# Substitutions in an antibody Fv against NblA

The target is the phycobilisome degradation protein NblA from Cyanobacteriota.

Target sequence: MTPTIMRQLWSVVEAAQAMTLLQLDDASLVQWLVKQTTTQALLDPKDTDFLSDYIQARLSLIRDIAYERQQS

Starting Fv, numbered sequentially along each chain: VH: QVQLVQSGAEVKKPGASVKVSCKASGYISKHLFIHWVRQAPGQGLEWMGYIRIESGYTKYAQNFQDRVTMTRDTSISTAYMELSRLRSDDTAVYYCARAIIDPYGIITLKYWGQGTTVTVSS VL: DIVMSQSPSSLSASVGDRVTITCKSSQSLLNSNFDKNGLAWYQQKPGKSPKLLIYWASKLESGVPDRFSGSGSGTDFTLTISSLQPEDFATYYCQQGLDSVTFGQGTKLEIK

Computed backbone of the complex, before any changes:
């Protein structure tokens, strides 16, 4: 997975409403983030698969970022 | 809302130890790191190290490596910093601080305790 | 270790002035994987805890007035106050946070 895709994913997470990140179940959140991240970029299929696995491994981090955002 | 509440002021003699507590309120993430920063009177900020609350993993600043011990009690969301073999130049305000949670591995200290004054006098 | 140097160490300015404070690091603070700089700015008033103003070099912290801005990348960074207010009397610190933490020595800002 390229640095560009990682940067785009975390930009999507930064811009998303905390409620969106917190209310979706695991599968829905992964699908939603993949869709948002790939909407603005040309990706080959290998990058899309890696992105899905990357997000899935980091769901607790993503939700903790969202929880912290709500606390401020 | 996130708050860090520290233990009260301490007066110590040279050669003693001091243990300062820092209780975090709010939700506890497995990504929670508590940092310790001190400030001598009229001086700048000096980082002492951090502890990861979940694991107890510590990283100490070089200057404090041989005298500082950081511990935690996860059941009460409290971190501790102990500084041993105190000298008069350890007189300072000791702050705990919590880093923001980010995916970049960058340390940014957003939430600060009120500070604990430690006075070391002969 | 990464050394952080601030300039100036002190300055005086009038309400309404534009103020700049610079910070240099001995090593690049850029995380190239994420294109983020590990640089933060803090304000500290006498007897108070530091307050985060800016992180990742240029991101304004929530609740901080927009007269504060940060710029720079790599080794050279600037904090700007566009129109100085009486409540901006304080000491300002830059801080690197790549793997450990180092603070600059501080800049004391006095209001004339």
């Amino acid at each position: 997975m390229t640095p560009t895709i990682m940067r785009q994913l975390w930009s999507v997470v930064e811009a998303a409403q905390a409620m969106t990140l917190l209310q979706l179940d695991d599968a829905s959140l992964v699908q939603w983030l993949v869709k948002q991240t790939t909407t603005q970029a040309l990706l080959d299929p290998k990058d899309t698969d890696f992105l899905s696995d990357y997000i899935q491994a980091r769901l607790s981090l993503i939700r903790d970022i969202a929880y912290e955002r709500q606390q401020s | 809302q996130v708050q860090l509440v520290q233990s009260g002021a301490e007066v110590k003699k040279p050669g003693a130890s001091v243990k300062v507590s820092c209780k975090a309120s709010g939700y506890i993430s497995k990504h929670l790191f508590i940092h310790w920063v001190r400030q001598a009177p009229g001086q700048g900020l000096e980082w002492m190290g951090y502890i990861r609350i979940e694991s107890g993993y510590t990283k100490y600043a070089q200057n404090f490596q041989d005298r500082v011990t950081m511990t935690r009690d996860t059941s009460i969301s409290t971190a501790y910093m102990e500084l041993s073999r105190l000298r008069s130049d350890d007189t300072a305000v000791y702050y705990c601080a919590r880093a923001i949670i980010d995916p970049y591995g960058i340390i940014t200290l957003k939430y600060w305790g009120q500070g604990t004054t430690v006075t070391v006098s002969s | 270790d990464i050394v952080m140097s601030q300039s100036p160490s002190s300055l005086s300015a009038s309400v309404g002035d534009r103020v700049t404070i610079t910070c240099k690091s001995s090593q690049s603070l850029l995380n190239s994987n994420f294109d983020k700089n590990g640089l933060a700015w803090y304000q500290q008033k006498p007897g108070k805890s530091p307050k985060l103003l800016i992180y990742w070099a240029s991101k304004l912290e929530s609740g901080v007035p927009d007269r504060f801005s940060g710029s720079g990348s790599g080794t050279d960074f600037t904090l700007t106050i566009s129109s100085l207010q009486p409540e901006d009397f304080a000491t300002y610190y830059c801080q690197q946070g790549l793997d450990s933490v180092t603070f600059g020595q501080g800049t004391k800002l006095e209001i004339k």

All structures and effects on binding described here are computed, not measured.

## Trial 1: Heavy Pro103Tyr

Heavy Pro103, in CDR-H3, rests against target Trp10. The Pro103Tyr substitution is predicted to hurt binding severely, so the starting design remains the incumbent. The tyrosine cannot be placed reliably in the model. Proline is compact and restricts the backbone, so a large aromatic replacement may crowd the site or change the shape of the loop.

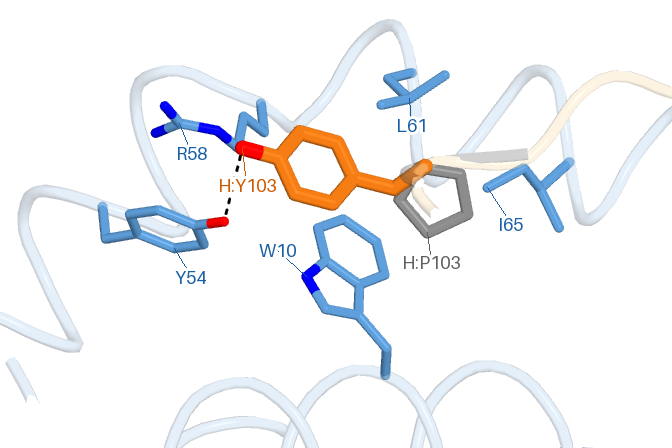
Heavy Pro103Tyr, with the old side chain in gray, the new one in orange, and target Trp10, Tyr54, Arg58, Leu61 and Ile65 in blue. Throughout, dashed lines are the polar contacts of just the one model drawn; only those that persist from model to model count as bonds in the text.

## Trial 2: Heavy Tyr104Phe

The neighboring heavy Tyr104 also lies against target Trp10, and it hydrogen-bonds to target Glu14. Following Tyr104Phe, the complex is predicted to be less stable, and tyrosine stays. The position of the new ring is uncertain, but phenylalanine lacks only the hydroxyl, which suggests that the bond to the glutamate matters.

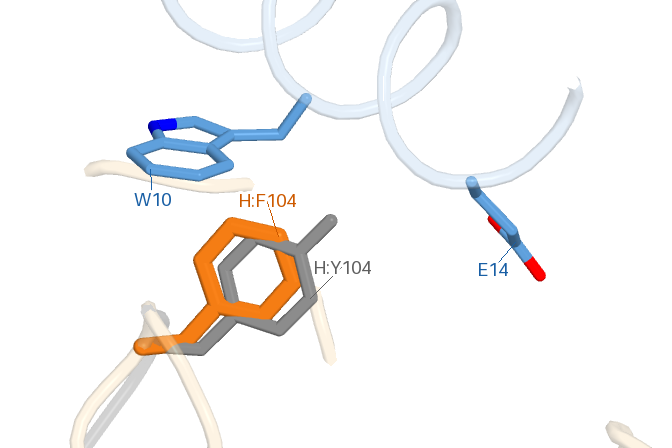
Heavy Tyr104Phe with target Trp10 and Glu14.

## Trial 3: Heavy Ile101Leu

Heavy Ile101, in CDR-H3, contacts target Asp64, Ile65 and Glu68 and makes a backbone hydrogen bond to the last of these. If Ile101Leu is tested, it should come out far behind the incumbent, so it is discarded. No dependable placement emerges for leucine. The two side chains are equal in size, so the site probably depends on shape, such as isoleucine's branch next to the backbone.

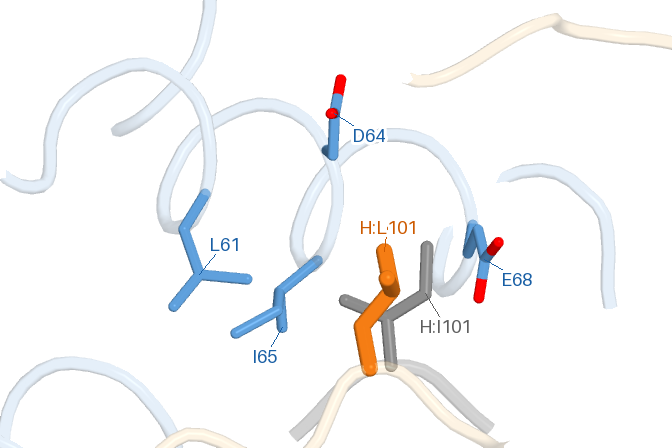
Heavy Ile101Leu with target Leu61, Asp64, Ile65 and Glu68.

## Trial 4: Heavy His31Tyr

In CDR-H1, heavy His31 touches target Ser60 and Leu61 and hydrogen-bonds to target Asp64. The His31Tyr substitution is predicted to be roughly neutral for binding and is not kept. Tyrosine hydrogen-bonds to target Ser60 and lies against Leu61 and Asp64, apparently exchanging one polar contact for another of similar worth.

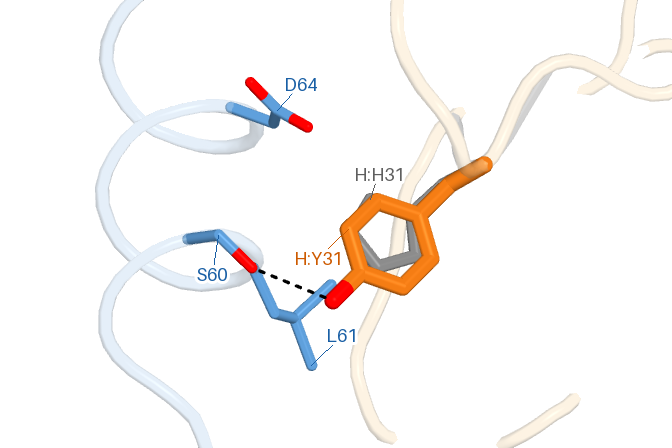
Heavy His31Tyr with target Ser60, Leu61 and Asp64.

## Trial 5: Heavy His31Arg and light Leu98Gly

Heavy His31, with its hydrogen bond to target Asp64, now becomes arginine. Light Leu98, a CDR-L3 residue with no persistent target contact, becomes glycine. Following both substitutions, the modelled complex is more stable, and this design becomes the incumbent.

Heavy Arg31 forms a salt bridge with target Asp64, hydrogen-bonds to Ser60 and contacts Leu61. Light Gly98 gains no lasting contact, and heavy Lys30 loses its hydrogen bond to target Ser60. The new charge pair is a plausible source of the gain, although this trial cannot separate the two substitutions.

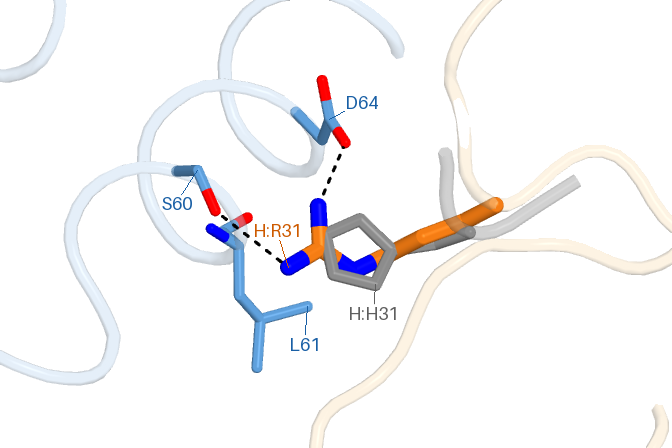
Heavy His31Arg with target Ser60, Leu61 and Asp64.

## Trial 6: Light Asn33Thr

Light Asn33, in CDR-L1, makes a backbone hydrogen bond to target Arg7. If Asn33Thr is tested, it should come out ahead of the incumbent, and it is carried forward. Threonine keeps the same bond, while the hydrogen bond from heavy Tyr104 to target Glu14 disappears in this model. These contacts do not explain the improvement.

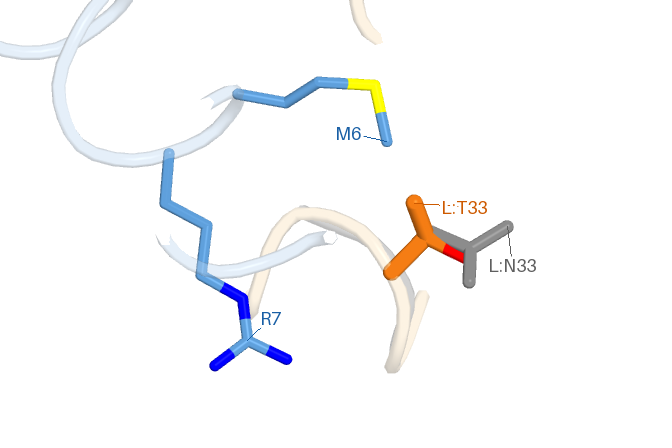
Light Asn33Thr with target Met6 and Arg7.

## Trial 7: Heavy Asp102Asn

Heavy Asp102, in CDR-H3, only grazes target Leu61 and Ile65. The Asp102Asn substitution is predicted to help binding and joins the incumbent. Asparagine touches the same residues just as lightly, so no new contact accounts for the gain. Removing a negative charge may ease repulsion from target Asp64 and Glu68, or lower the cost of sitting beside nonpolar side chains.

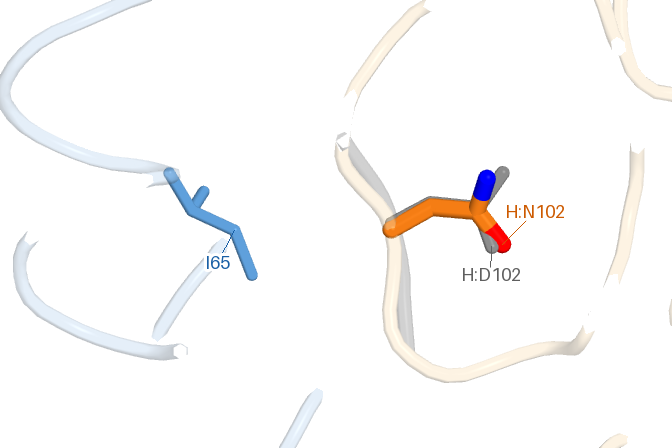
Heavy Asp102Asn with target Ile65.

## Trial 8: Heavy Arg31Ile

In the incumbent, heavy Arg31 hydrogen-bonds to both the backbone and the side chain of target Ser60, lies against Leu61 and forms a salt bridge with Asp64. Following Arg31Ile, the complex is predicted to be far less stable, and arginine stays. Isoleucine makes only glancing contact with target Leu61 and Asp64. It probably falls short in both reach and polarity.

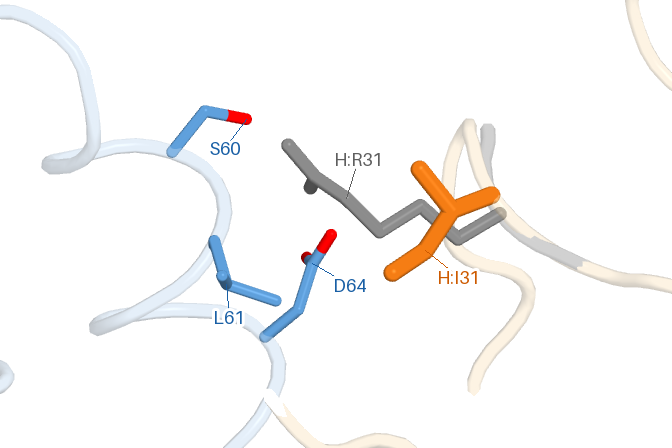
Heavy Arg31Ile with target Ser60, Leu61 and Asp64.

## Trial 9: Heavy Arg31Leu

Leucine next replaces the same arginine, which links target Ser60, Leu61 and Asp64. If Arg31Leu is tested, it should finish far behind the incumbent, so it is dropped. Like isoleucine, leucine merely brushes target Leu61 and Asp64. Two differently branched side chains fare alike, which points to the missing polar bonds as the likely cause.

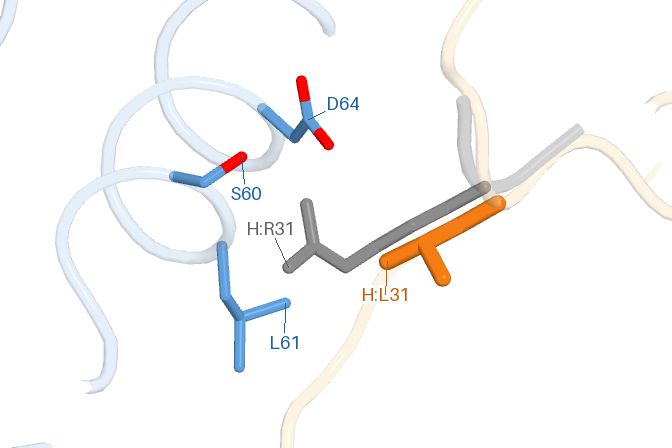
Heavy Arg31Leu with target Ser60, Leu61 and Asp64.

## Trial 10: Heavy Arg31His

This trial restores the starting histidine in place of heavy Arg31, the partner of target Ser60 and Asp64. The Arg31His substitution is predicted to hurt binding and is rejected. Histidine touches target Ser60 and Leu61 and hydrogen-bonds to Asp64, but forms no salt bridge.

Because light Gly98 remains, this comparison isolates arginine's advantage. The series suggests a gradation: aliphatic residues do worst, histidine and tyrosine offer hydrogen bonding, and arginine adds a complementary charge.

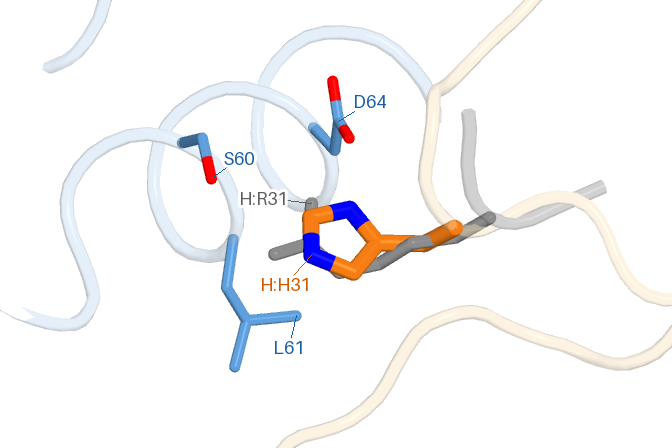
Heavy Arg31His with target Ser60, Leu61 and Asp64.

## Trial 11: Light Thr33Lys

In the current incumbent, light Thr33 contacts target Met6 and makes its backbone hydrogen bond to target Arg7. Following Thr33Lys, the complex is predicted to be about equally stable, and threonine is retained. Lysine preserves both contacts, and its charge appears to find no partner.

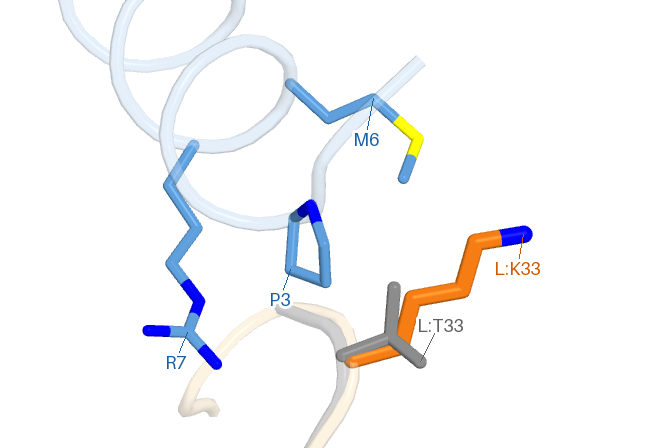
Light Thr33Lys with target Pro3, Met6 and Arg7.

## Trial 12: Heavy Tyr27Lys

Heavy Tyr27, in CDR-H1, lies across target Asp64, Tyr67 and Gln71 and hydrogen-bonds to the aspartate. If Tyr27Lys is tested, it should come out behind the incumbent, so tyrosine stays. Lysine keeps only the contact with target Tyr67 and forms no salt bridge, despite the acidic residues nearby. A flexible charged chain seems a poor replacement for a broad ring bearing a hydroxyl.

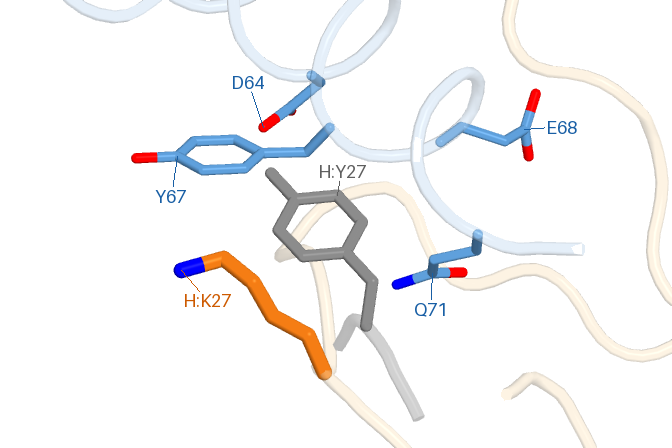
Heavy Tyr27Lys with target Asp64, Tyr67, Glu68 and Gln71.

## Trial 13: Heavy Arg31Tyr and light Thr33Tyr

Tyrosine replaces both heavy Arg31, which engages target Ser60, Leu61 and Asp64, and light Thr33, which meets target Met6 and Arg7. The double substitution is predicted to hurt binding and is not adopted.

Heavy Tyr31 reaches the same target residues but has no salt bridge. Light Tyr33 keeps threonine's contacts, touches target Pro3 and hydrogen-bonds to the backbone of target Met1. Elsewhere, heavy Ser29 gains contact with target Asp64, while heavy Tyr27 loses target Gln71 and light Phe34 loses target Met6. Earlier trials make the loss of arginine a likely contributor, but neither substitution is isolated here.

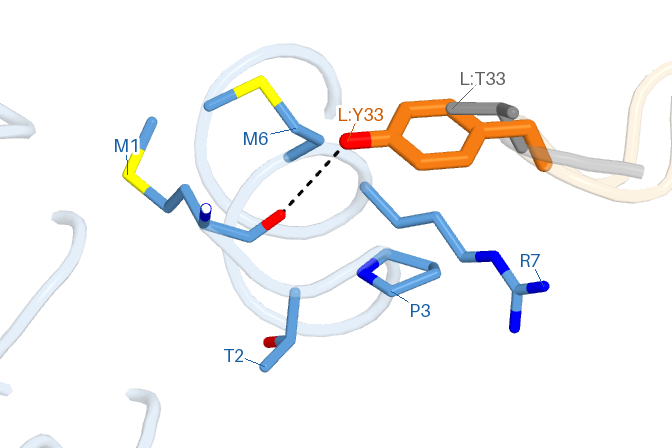
Light Thr33Tyr with target Met1, Thr2, Pro3, Met6 and Arg7.

## Trial 14: Heavy Ile101Met and light Thr33Tyr

Heavy Ile101, seated against target Asp64, Ile65 and Glu68, becomes methionine, while light Thr33, beside target Met6 and Arg7, again becomes tyrosine. Following these substitutions, the modelled complex is less stable, and the incumbent stands.

Both new residues retain the old contacts. Light Tyr33 also reaches target Pro3, and heavy Arg31 gains packing against target Ser60, but light Phe34 again loses target Met6. Methionine's flexibility or tyrosine's bulk could be responsible, and the contacts do not distinguish between them.

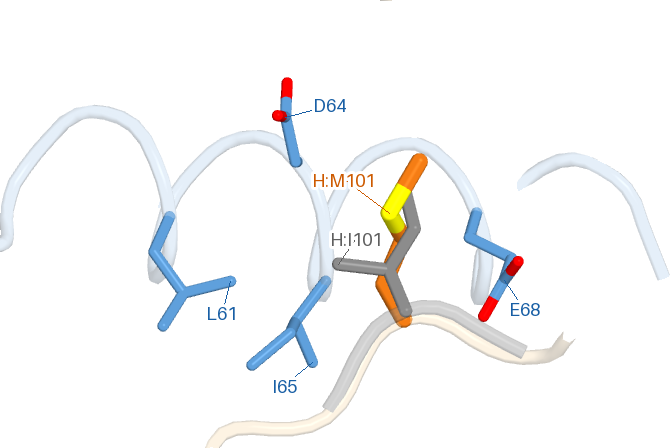
Heavy Ile101Met with target Leu61, Asp64, Ile65 and Glu68.

## Trial 15: Heavy Tyr104Leu and light Ser32Glu

In the incumbent, heavy Tyr104 contacts target Trp10 and once more hydrogen-bonds to target Glu14. Light Ser32, in CDR-L1, makes a backbone hydrogen bond to target Arg7. If Tyr104Leu and Ser32Glu are tested together, they should come out far behind the incumbent, and both are discarded.

Heavy Leu104 has no consistent contact with the target, light Glu32 keeps the backbone bond, and light Phe34 loses target Met6. Removal of the tyrosine is the likelier cause, in agreement with trial 2, although the glutamate may contribute.

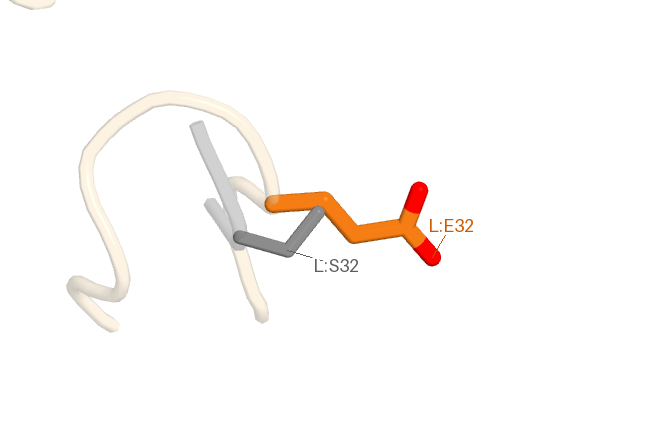
Light Ser32Glu, with no target residue near enough to be drawn.

## Trial 16: Light Ser32Phe

Light Ser32, with its backbone bond to target Arg7, is now replaced alone. The Ser32Phe substitution is predicted to be about neutral for binding, and serine stays. Phenylalanine makes the same backbone bond, which probably explains why so different a side chain is tolerated.

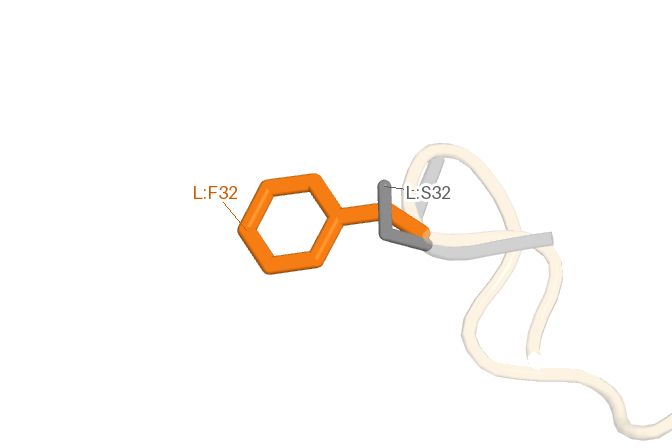
Light Ser32Phe, with no target residue close enough to appear.

## The final design and what the target favors

The best design is the incumbent from trial 7. It carries heavy His31Arg and Asp102Asn with light Asn33Thr and Leu98Gly. It is predicted to bind far better than the starting Fv, and its interface is modelled with confidence.

Final Fv: VH: QVQLVQSGAEVKKPGASVKVSCKASGYISKRLFIHWVRQAPGQGLEWMGYIRIESGYTKYAQNFQDRVTMTRDTSISTAYMELSRLRSDDTAVYYCARAIINPYGIITLKYWGQGTTVTVSS VL: DIVMSQSPSSLSASVGDRVTITCKSSQSLLNSTFDKNGLAWYQQKPGKSPKLLIYWASKLESGVPDRFSGSGSGTDFTLTISSLQPEDFATYYCQQGGDSVTFGQGTKLEIK

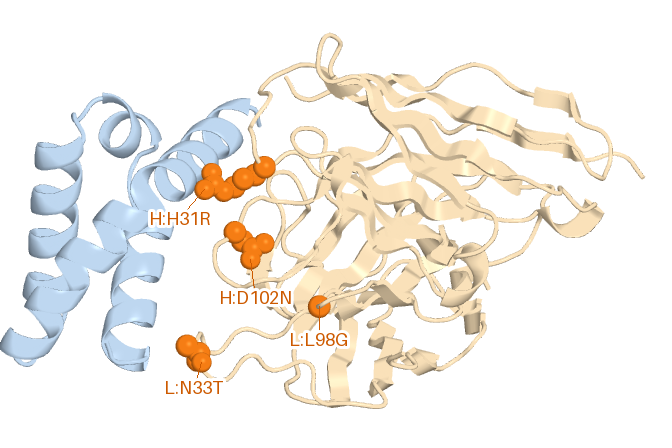
The whole final complex, with the target in pale blue, the binder in pale orange and the side chains that differ from the start as orange spheres.

Around target Asp64, the predictions favor side chains that combine packing with polar bonds. Arginine is the best residue tried at heavy 31, where it reaches both target Ser60 and Asp64. Tyrosine is preferred to lysine at heavy 27, so positive charge alone seems insufficient. In CDR-H3, the predictions favor heavy Ile101 against target Asp64, Ile65 and Glu68, a neutral asparagine at heavy 102, and heavy Pro103 and Tyr104 against target Trp10, with the tyrosine hydroxyl available to target Glu14.

On the light chain, positions 32 and 33 hold target Arg7 through backbone bonds and allow some variety: serine or phenylalanine at 32, and threonine or lysine at 33. Light Phe34 covers target Met6 and Trp10, light Asp35 touches target Arg7, and light Lys36 forms a salt bridge with target Glu14, although no trial varies these residues. The separate effect of light Gly98 is unknown.

The predictions argue most strongly against aliphatic residues at heavy 31, leucine at heavy 101 and tyrosine at heavy 103. They also disfavor losing the hydroxyl at heavy 104 or keeping aspartate at heavy 102.